Student: The site on this target, a TusA family sulfurtransferase, features a cysteine at the end of a loop, just before a proline that begins a helix. Here are the starting sequences.

Target: MGEAGEGHGITHRLDVLGFNCPVPVAKTREALEELANGNVLEVLADDPETLQDMPLLIGRGPHALLEVNKEEGEIRFVIEVKA

Starting minibinder: QLSFRQLVELAMRLMGGNVDIVTARNIILALMAVFGRGAFLRFVDNELDDFLRENFPDEDPDEVRRFLRDRSRRMSRRDLRRRYDQMMDFIRNR

The predicted pose of the binder on its target:
Amino acid sequence: MGEAGEGHGITHRLDVLGFNCPVPVAKTREALEELANGNVLEVLADDPETLQDMPLLIGRGPHALLEVNKEEGEIRFVIEVKA
Amino acid sequence: QLSFRQLVELAMRLMGGNVDIVTARNIILALMAVFGRGAFLRFVDNELDDFLRENFPDEDPDEVRRFLRDRSRRMSRRDLRRRYDQMMDFIRNR
């Protein structure tokens, strides 16, 4: 997980392409724990299970899932950290 | 020698502790790659309720059991092994 340049509010990016659950969800949880209130994490995944798993993870916690976008087998999640 | 349940609980600790139910149920599926479907189903049928009561008391055991049984029928042995290997790489590289 690394810092992003200023690009429409994204502050950090996490690339989990090629990983299947539980790894994408575990990496996302770890990234969110390291981020501060107001940070915005973009997660790029390609395991179709993340379409169900990521909203469940985020919905059970304090953070906000701002966007889910699927294009050409890639799934992009945008998450706002709420501490 | 660790039992199926013991290895689930160990993997949960090694993946950072405080894992959510979504991660935990996927750990359970990935471990089917190592223990086989028989051991997996014995865990689901005989130990899951106690496991959830102790680790995730707010979760509905019937919902988790349905997820595990449904997914276990839809995943090939190769898919399960890939998930297991990736999980172990994640643990090793933490």
């Amino acid at each position: 997980m690394g810092e992003a340049g200023e690009g429409h509010g994204i502050t950090h990016r996490l690339d989990v392409l090629g990983f299947n659950c539980p790894v994408p969800v575990a990496k996302t949880r770890e990234a969110l724990e390291e981020l501060a209130n107001g940070n915005v994490l973009e997660v790029l995944a390609d395991d179709p299970e993340t379409l169900q798993d990521m909203p469940l993870l985020i919905g059970r916690g304090p953070h906000a899932l701002l966007e889910v976008n699927k294009e050409e087998g890639e799934i992009r999640f945008v998450i706002e950290v709420k501490a | 020698q660790l039992s199926f349940r013991q290895l689930v609980e160990l993997a949960m600790r090694l993946m950072g502790g405080n894992v959510d139910i979504v991660t935990a149920r996927n750990i359970i599926l990935a471990l089917m790659a190592v223990f086989g479907r028989g051991a997996f189903l014995r865990f689901v049928d005989n130990e899951l309720d106690d496991f959830l009561r102790e680790n995730f008391p707010d979760e509905d055991p019937d919902e988790v059991r349905r997820f595990l049984r449904d997914r276990s029928r839809r995943m090939s042995r190769r898919d399960l092994r890939r998930r297991y290997d990736q999980m172990m790489d994640f643990i090793r590289n933490r």

How should I read the outcomes?

Tutor: The structures and binding effects are all computed, and only experiments could confirm them. Each trial changes the binder and is compared with the current lead, initially the starting design.

Student: The first is Met15Gln + Arg83Tyr. Met15 touches the target's Pro22 and makes a backbone hydrogen bond with Arg29. Arg83 meets the target's Asn20, hydrogen-bonds to the Cys21 backbone and forms a salt bridge with Asp47. What happens?

Tutor: A large predicted loss. The variant cannot be placed reliably on the target, and neither change can be blamed individually.

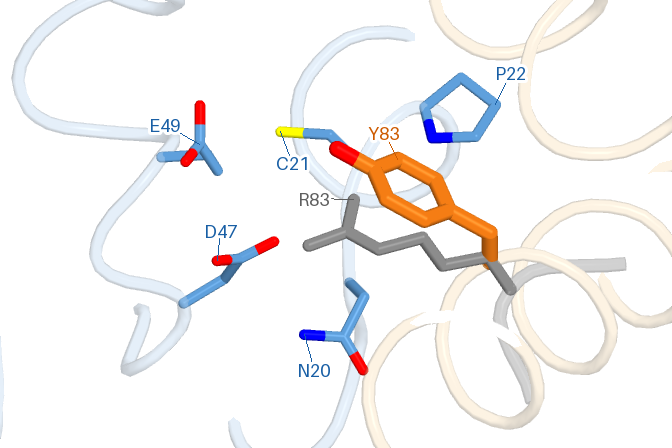
Arg83Tyr, laid onto the earlier pose near target Asn20, Cys21 and Asp47, with the old side chain gray, the new one orange and target residues blue. Only one of the repeated predictions is pictured each time, with dashes for its possible hydrogen bonds; the text goes by what most predictions agree on, which may be fewer bonds.

Student: What about Phe35Ser, in the binder's second helix? Phe35 has no stable contact with the target.

Tutor: It is predicted to be beneficial and becomes the current lead. Ser35 makes no contact either, but the binder's Asp20 gains a salt bridge with target Arg29. Any effect is presumably indirect.

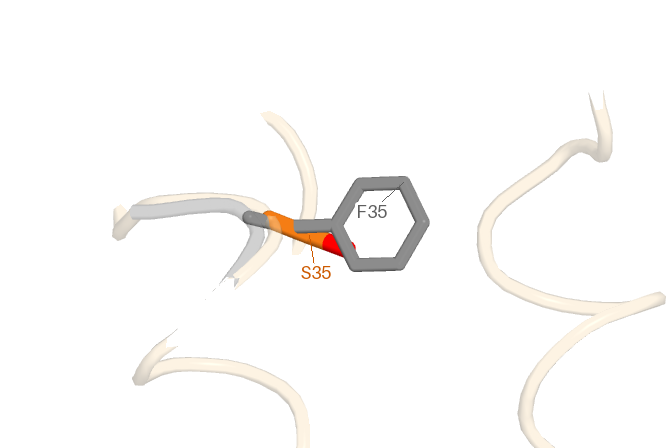
Phe35Ser, with no target residue close enough to draw.

Student: And Arg83Gln, at the fifth-helix arginine that reaches the target's Asn20, Cys21 and Asp47?

Tutor: Predicted affinity falls. Glutamine keeps the bond to the Cys21 backbone but loses the Asp47 salt bridge. New salt bridges from the binder's Arg71 and Arg74 apparently do not make up for the missing charge.

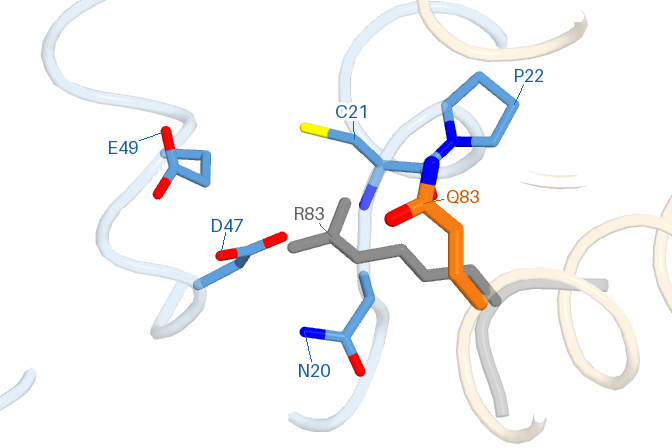
Arg83Gln beside target Asn20, Cys21 and Asp47.

Student: Gln86, in the same helix, hydrogen-bonds to the backbone of target Gly18 and Asn20 and rests against Phe19. What does Gln86Asn do?

Tutor: It is predicted to bind far worse, with no dependable pose. Asparagine has the same amide on a side chain one carbon shorter, so it may not reach the loop.

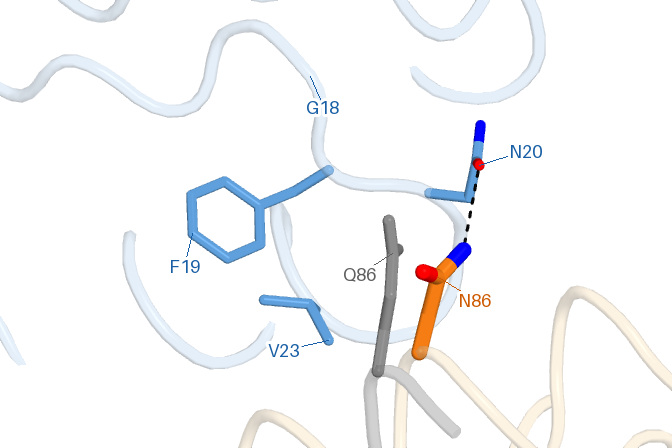
Gln86Asn beside target Gly18, Phe19 and Asn20.

Student: Nearby, Arg82 hydrogen-bonds to the target's Gly18 backbone and to Asn20. How does Arg82Ser fare?

Tutor: It is a poorer predicted binder. Serine only grazes Asn20, probably being too short for those bonds, and the binder's Asp20 loses its salt bridge with target Arg29.

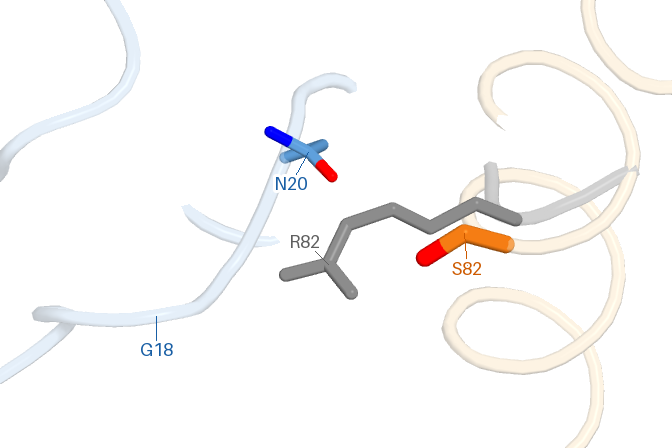
Arg82Ser beside target Gly18 and Asn20.

Student: What if Gln86Arg replaces the glutamine that meets the target's Gly18, Phe19 and Asn20?

Tutor: That is predicted to be strongly deleterious, and the binding mode becomes uncertain. Arginine is longer and charged, and it cannot accept hydrogen bonds as an amide can. Both length and bonding pattern may matter here.

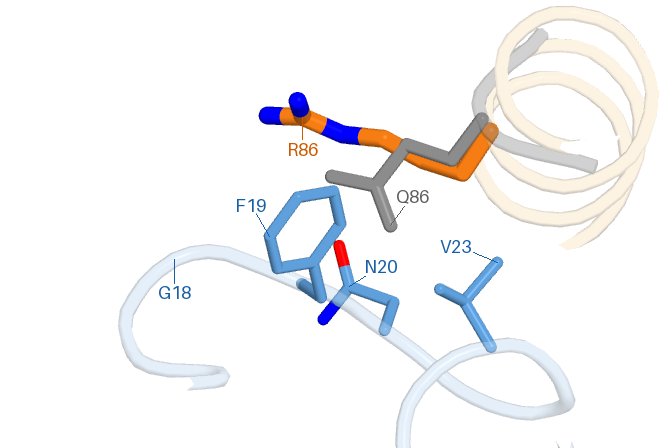
Gln86Arg beside target Gly18, Phe19 and Asn20.

Student: Next is Asp20Arg, in a binder loop. The aspartate pairs with target Arg29 and touches Leu57.

Tutor: Predicted affinity falls sharply, and no trustworthy pose emerges. Reversing the charge would plausibly turn attraction to Arg29 into repulsion.

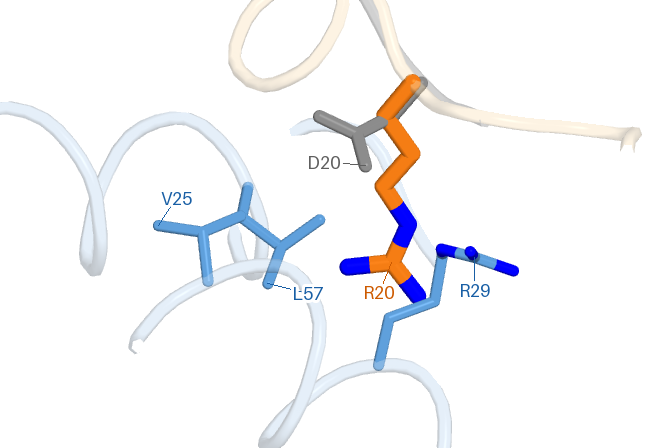
Asp20Arg, laid onto the earlier pose near target Val25, Arg29 and Leu57.

Student: Ala30, in the second helix, makes no lasting target contact. What comes of Ala30Val?

Tutor: A large predicted gain, making this the current lead. Valine brushes the target's Cys21 and Pro22, and the binder's Met75 now lies against target Glu49. The extra nonpolar bulk may improve the fit, though such light contacts hardly explain the size of the gain.

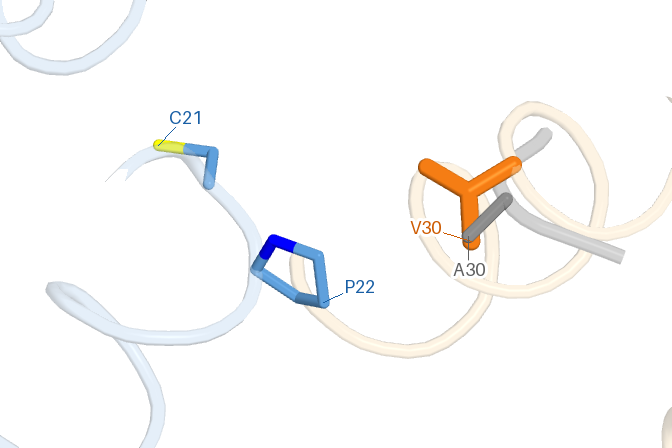
Ala30Val beside target Cys21 and Pro22.

Student: Then Met15His + Asp20Glu. Met15 now lightly touches the target's Pro22, Ala26 and Glu30, while Asp20 meets Arg29 and Leu57.

Tutor: The pair is predicted to bind much worse. Glu20 keeps both partners, and His15 makes a backbone hydrogen bond with Arg29. However, the binder's Arg94 comes close to that like-charged arginine, and its Met75 and Phe90 lose touch with target Glu49 and Val23, respectively. The interface seems to shift, and either change could be responsible.

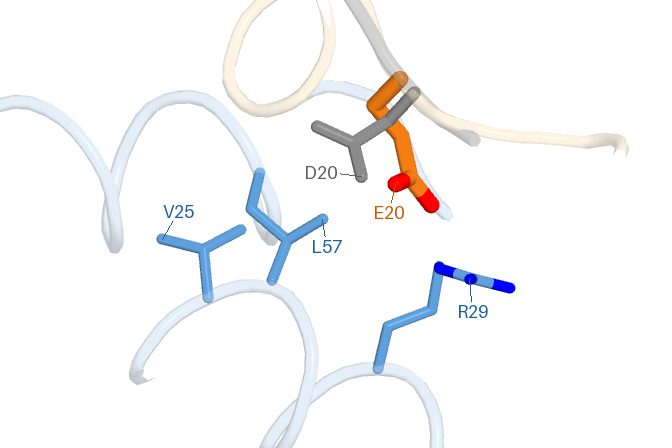
Asp20Glu beside target Val25, Arg29 and Leu57.

Student: Does Gln1His matter? The binder's first residue has no regular contact with the target.

Tutor: It is predicted to be neutral, so the current lead stays. Histidine finds no partner either.

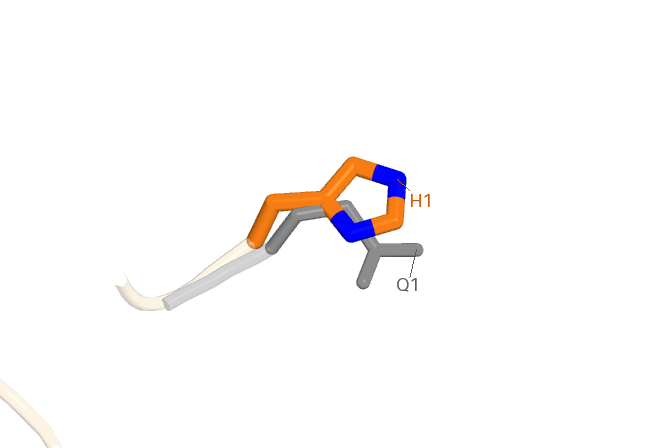
Gln1His, with no target residue near enough to show.

Student: How about Met15Asn, in the first helix, where methionine skims the target's Pro22, Ala26 and Glu30?

Tutor: It is a much poorer predicted binder. Asparagine has just a faint contact with target Arg29. A short polar side chain probably cannot cover the nonpolar surface around Pro22 as methionine does.

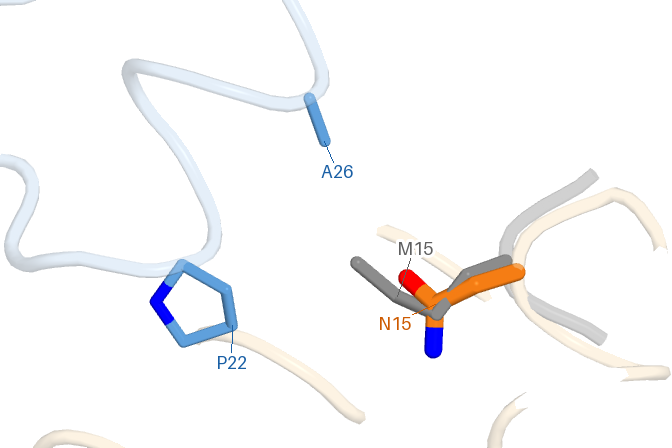
Met15Asn beside target Pro22 and Ala26.

Student: Met75 sits in a loop and leans on target Glu49. What follows from Met75Ser?

Tutor: A predicted loss. Serine has no stable target contact, which suggests that methionine's reach is useful even against a charged residue.

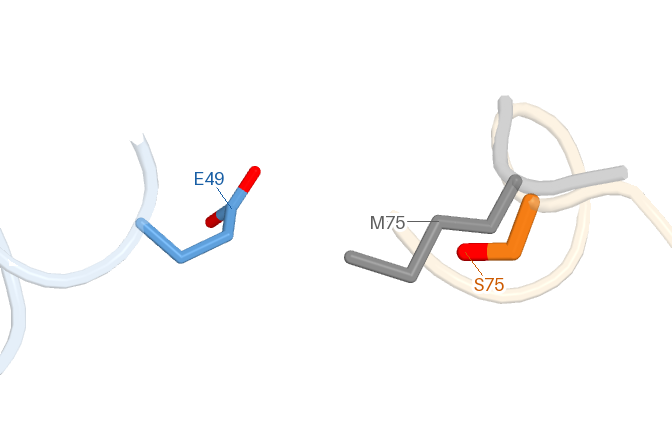
Met75Ser beside target Glu49.

Student: And Asn18His, at a loop residue that only just meets target Arg29?

Tutor: Predicted affinity is essentially unchanged, and the current lead stands. Histidine makes the same marginal contact, so this position appears to contribute little.

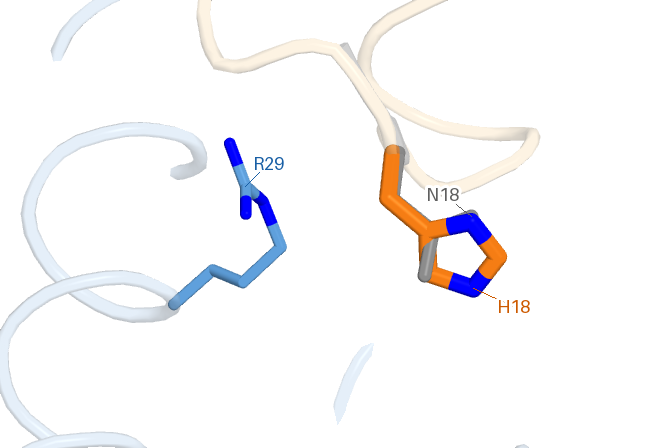
Asn18His beside target Arg29.

Student: Phe90, in the fifth helix, lies across the target's Val23, Ala26, Lys27 and Glu30. What does Phe90Arg give?

Tutor: A large predicted loss. Arginine still touches Val23 and forms a salt bridge with Glu30, but it puts a positive charge near Lys27 and no longer covers Ala26. The aromatic ring's packing seems worth more than the added ion pair.

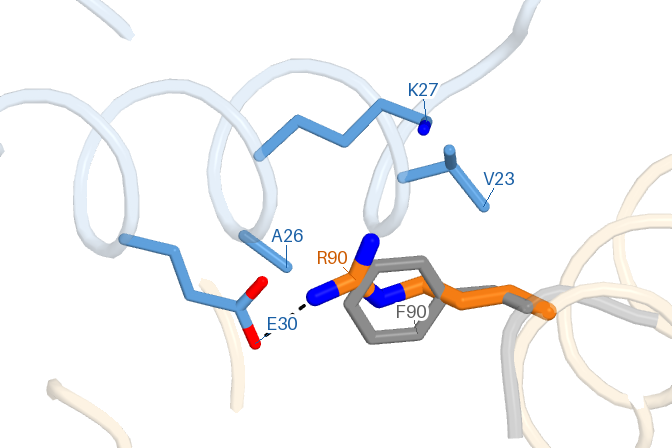
Phe90Arg beside target Val23, Ala26, Lys27 and Glu30.

Student: What about Asp20Val, again at the aspartate contacting target Arg29 and Leu57?

Tutor: It is predicted to be highly deleterious. Valine keeps Leu57 but cannot pair with Arg29. The binder's Val22, Met75 and Phe90 also lose contacts, although its Arg83 gains a salt bridge with target Glu49. The aspartate probably helps hold the wider interface in position.

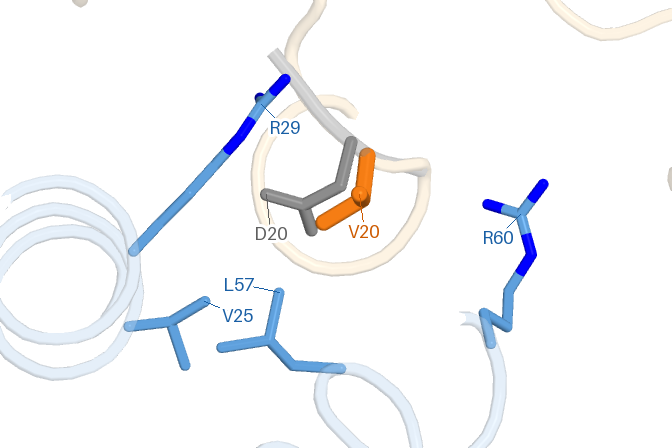
Asp20Val beside target Val25, Arg29, Leu57 and Arg60.

Student: Now Gln86Lys. In the current lead, the glutamine bonds to the target's Gly18 and Asn20 backbone and the Asn20 side chain, and touches Phe19.

Tutor: Predicted affinity drops steeply. Lysine still bonds to Gly18 and Asn20, but gives up the Asn20 backbone and Phe19, while the binder's Arg71 and Phe90 lose some packing. Taken with asparagine and arginine, this suggests the loop needs an amide at glutamine's reach.

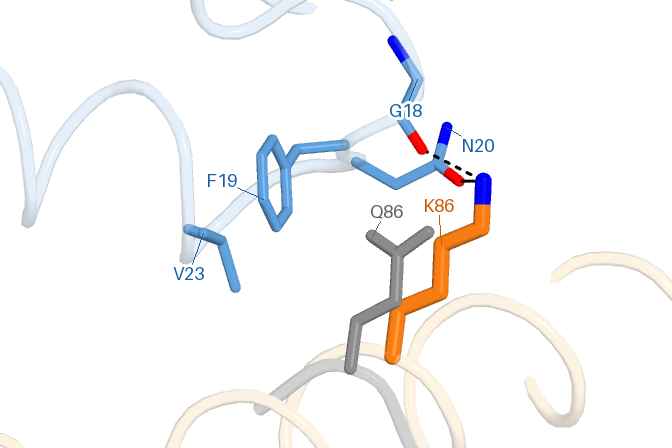
Gln86Lys beside target Gly18, Phe19 and Asn20.

Student: What about Arg25Met + Phe56Tyr? Arg25, in the second helix, forms a salt bridge with target Asp53. Phe56, in a loop, makes no consistent target contact.

Tutor: The pair is predicted to bind better and becomes the current lead. Neither new residue holds a target contact, but the binder's Phe67 now rests on target Gln52 and Leu56, and its Arg71 pairs with Asp53. That rearrangement may explain the gain, which cannot be credited to either change alone.

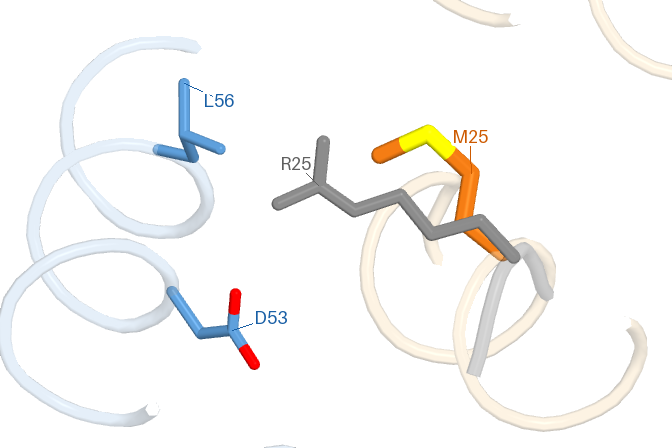
Arg25Met beside target Asp53 and Leu56.

Student: And Met15His by itself, with the methionine now against target Pro22?

Tutor: It is predicted to be deleterious. Histidine leaves Pro22 and only grazes target Ala26, and the binder's Arg82 and Gln86 lose bonds to target Gly18 and Asn20, respectively. As with asparagine, a more polar side chain seems a poor substitute for flexible, nonpolar methionine.

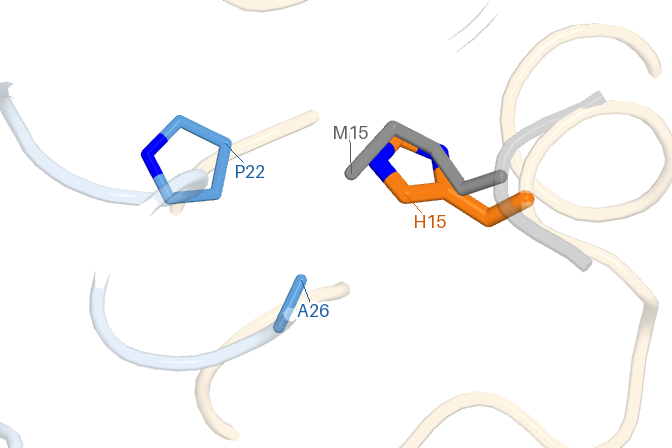
Met15His beside target Pro22 and Ala26.

Student: Which design comes out best overall?

Tutor: The one carrying Phe35Ser, Ala30Val and Arg25Met + Phe56Tyr. It is a far better predicted binder than the start, and its interface is modelled with confidence.

Final minibinder: QLSFRQLVELAMRLMGGNVDIVTAMNIILVLMAVSGRGAFLRFVDNELDDFLRENYPDEDPDEVRRFLRDRSRRMSRRDLRRRYDQMMDFIRNR

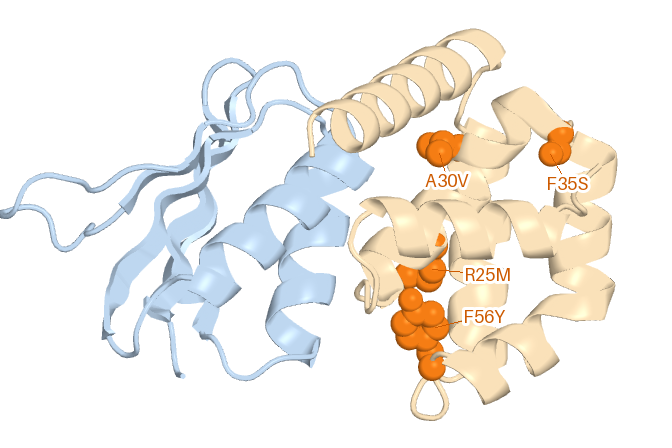
The final complex, with the target pale blue, the binder pale orange and side chains that differ from the start shown as orange spheres.

Student: So what does this target want from a binder?

Tutor: The predictions favor long polar side chains along the target's cysteine loop: glutamine at binder position 86 for the backbone of Gly18 and Asn20, arginine at 82 for Gly18 and Asn20, and arginine at 83 for Cys21 and Asp47.

Around target Pro22 and its helix, they favor nonpolar side chains: methionine at binder position 15, valine at 30 and phenylalanine at 90. Aspartate at binder position 20 suits target Arg29, and methionine at 75 suits target Glu49. The binder's Val22, Phe67 and Arg71 meet the target helix bearing Asp53 and Leu56, although no trial changes them.

The predictions argue against replacing the binder's Gln86, shortening its Arg82, Arg83 or Met75, removing or reversing the charge at 20, and putting polar or charged residues at 15 or 90. Binder positions 1 and 18 appear to tolerate histidine. Positions with little or no target contact also deserve attention, since every predicted gain here involves one.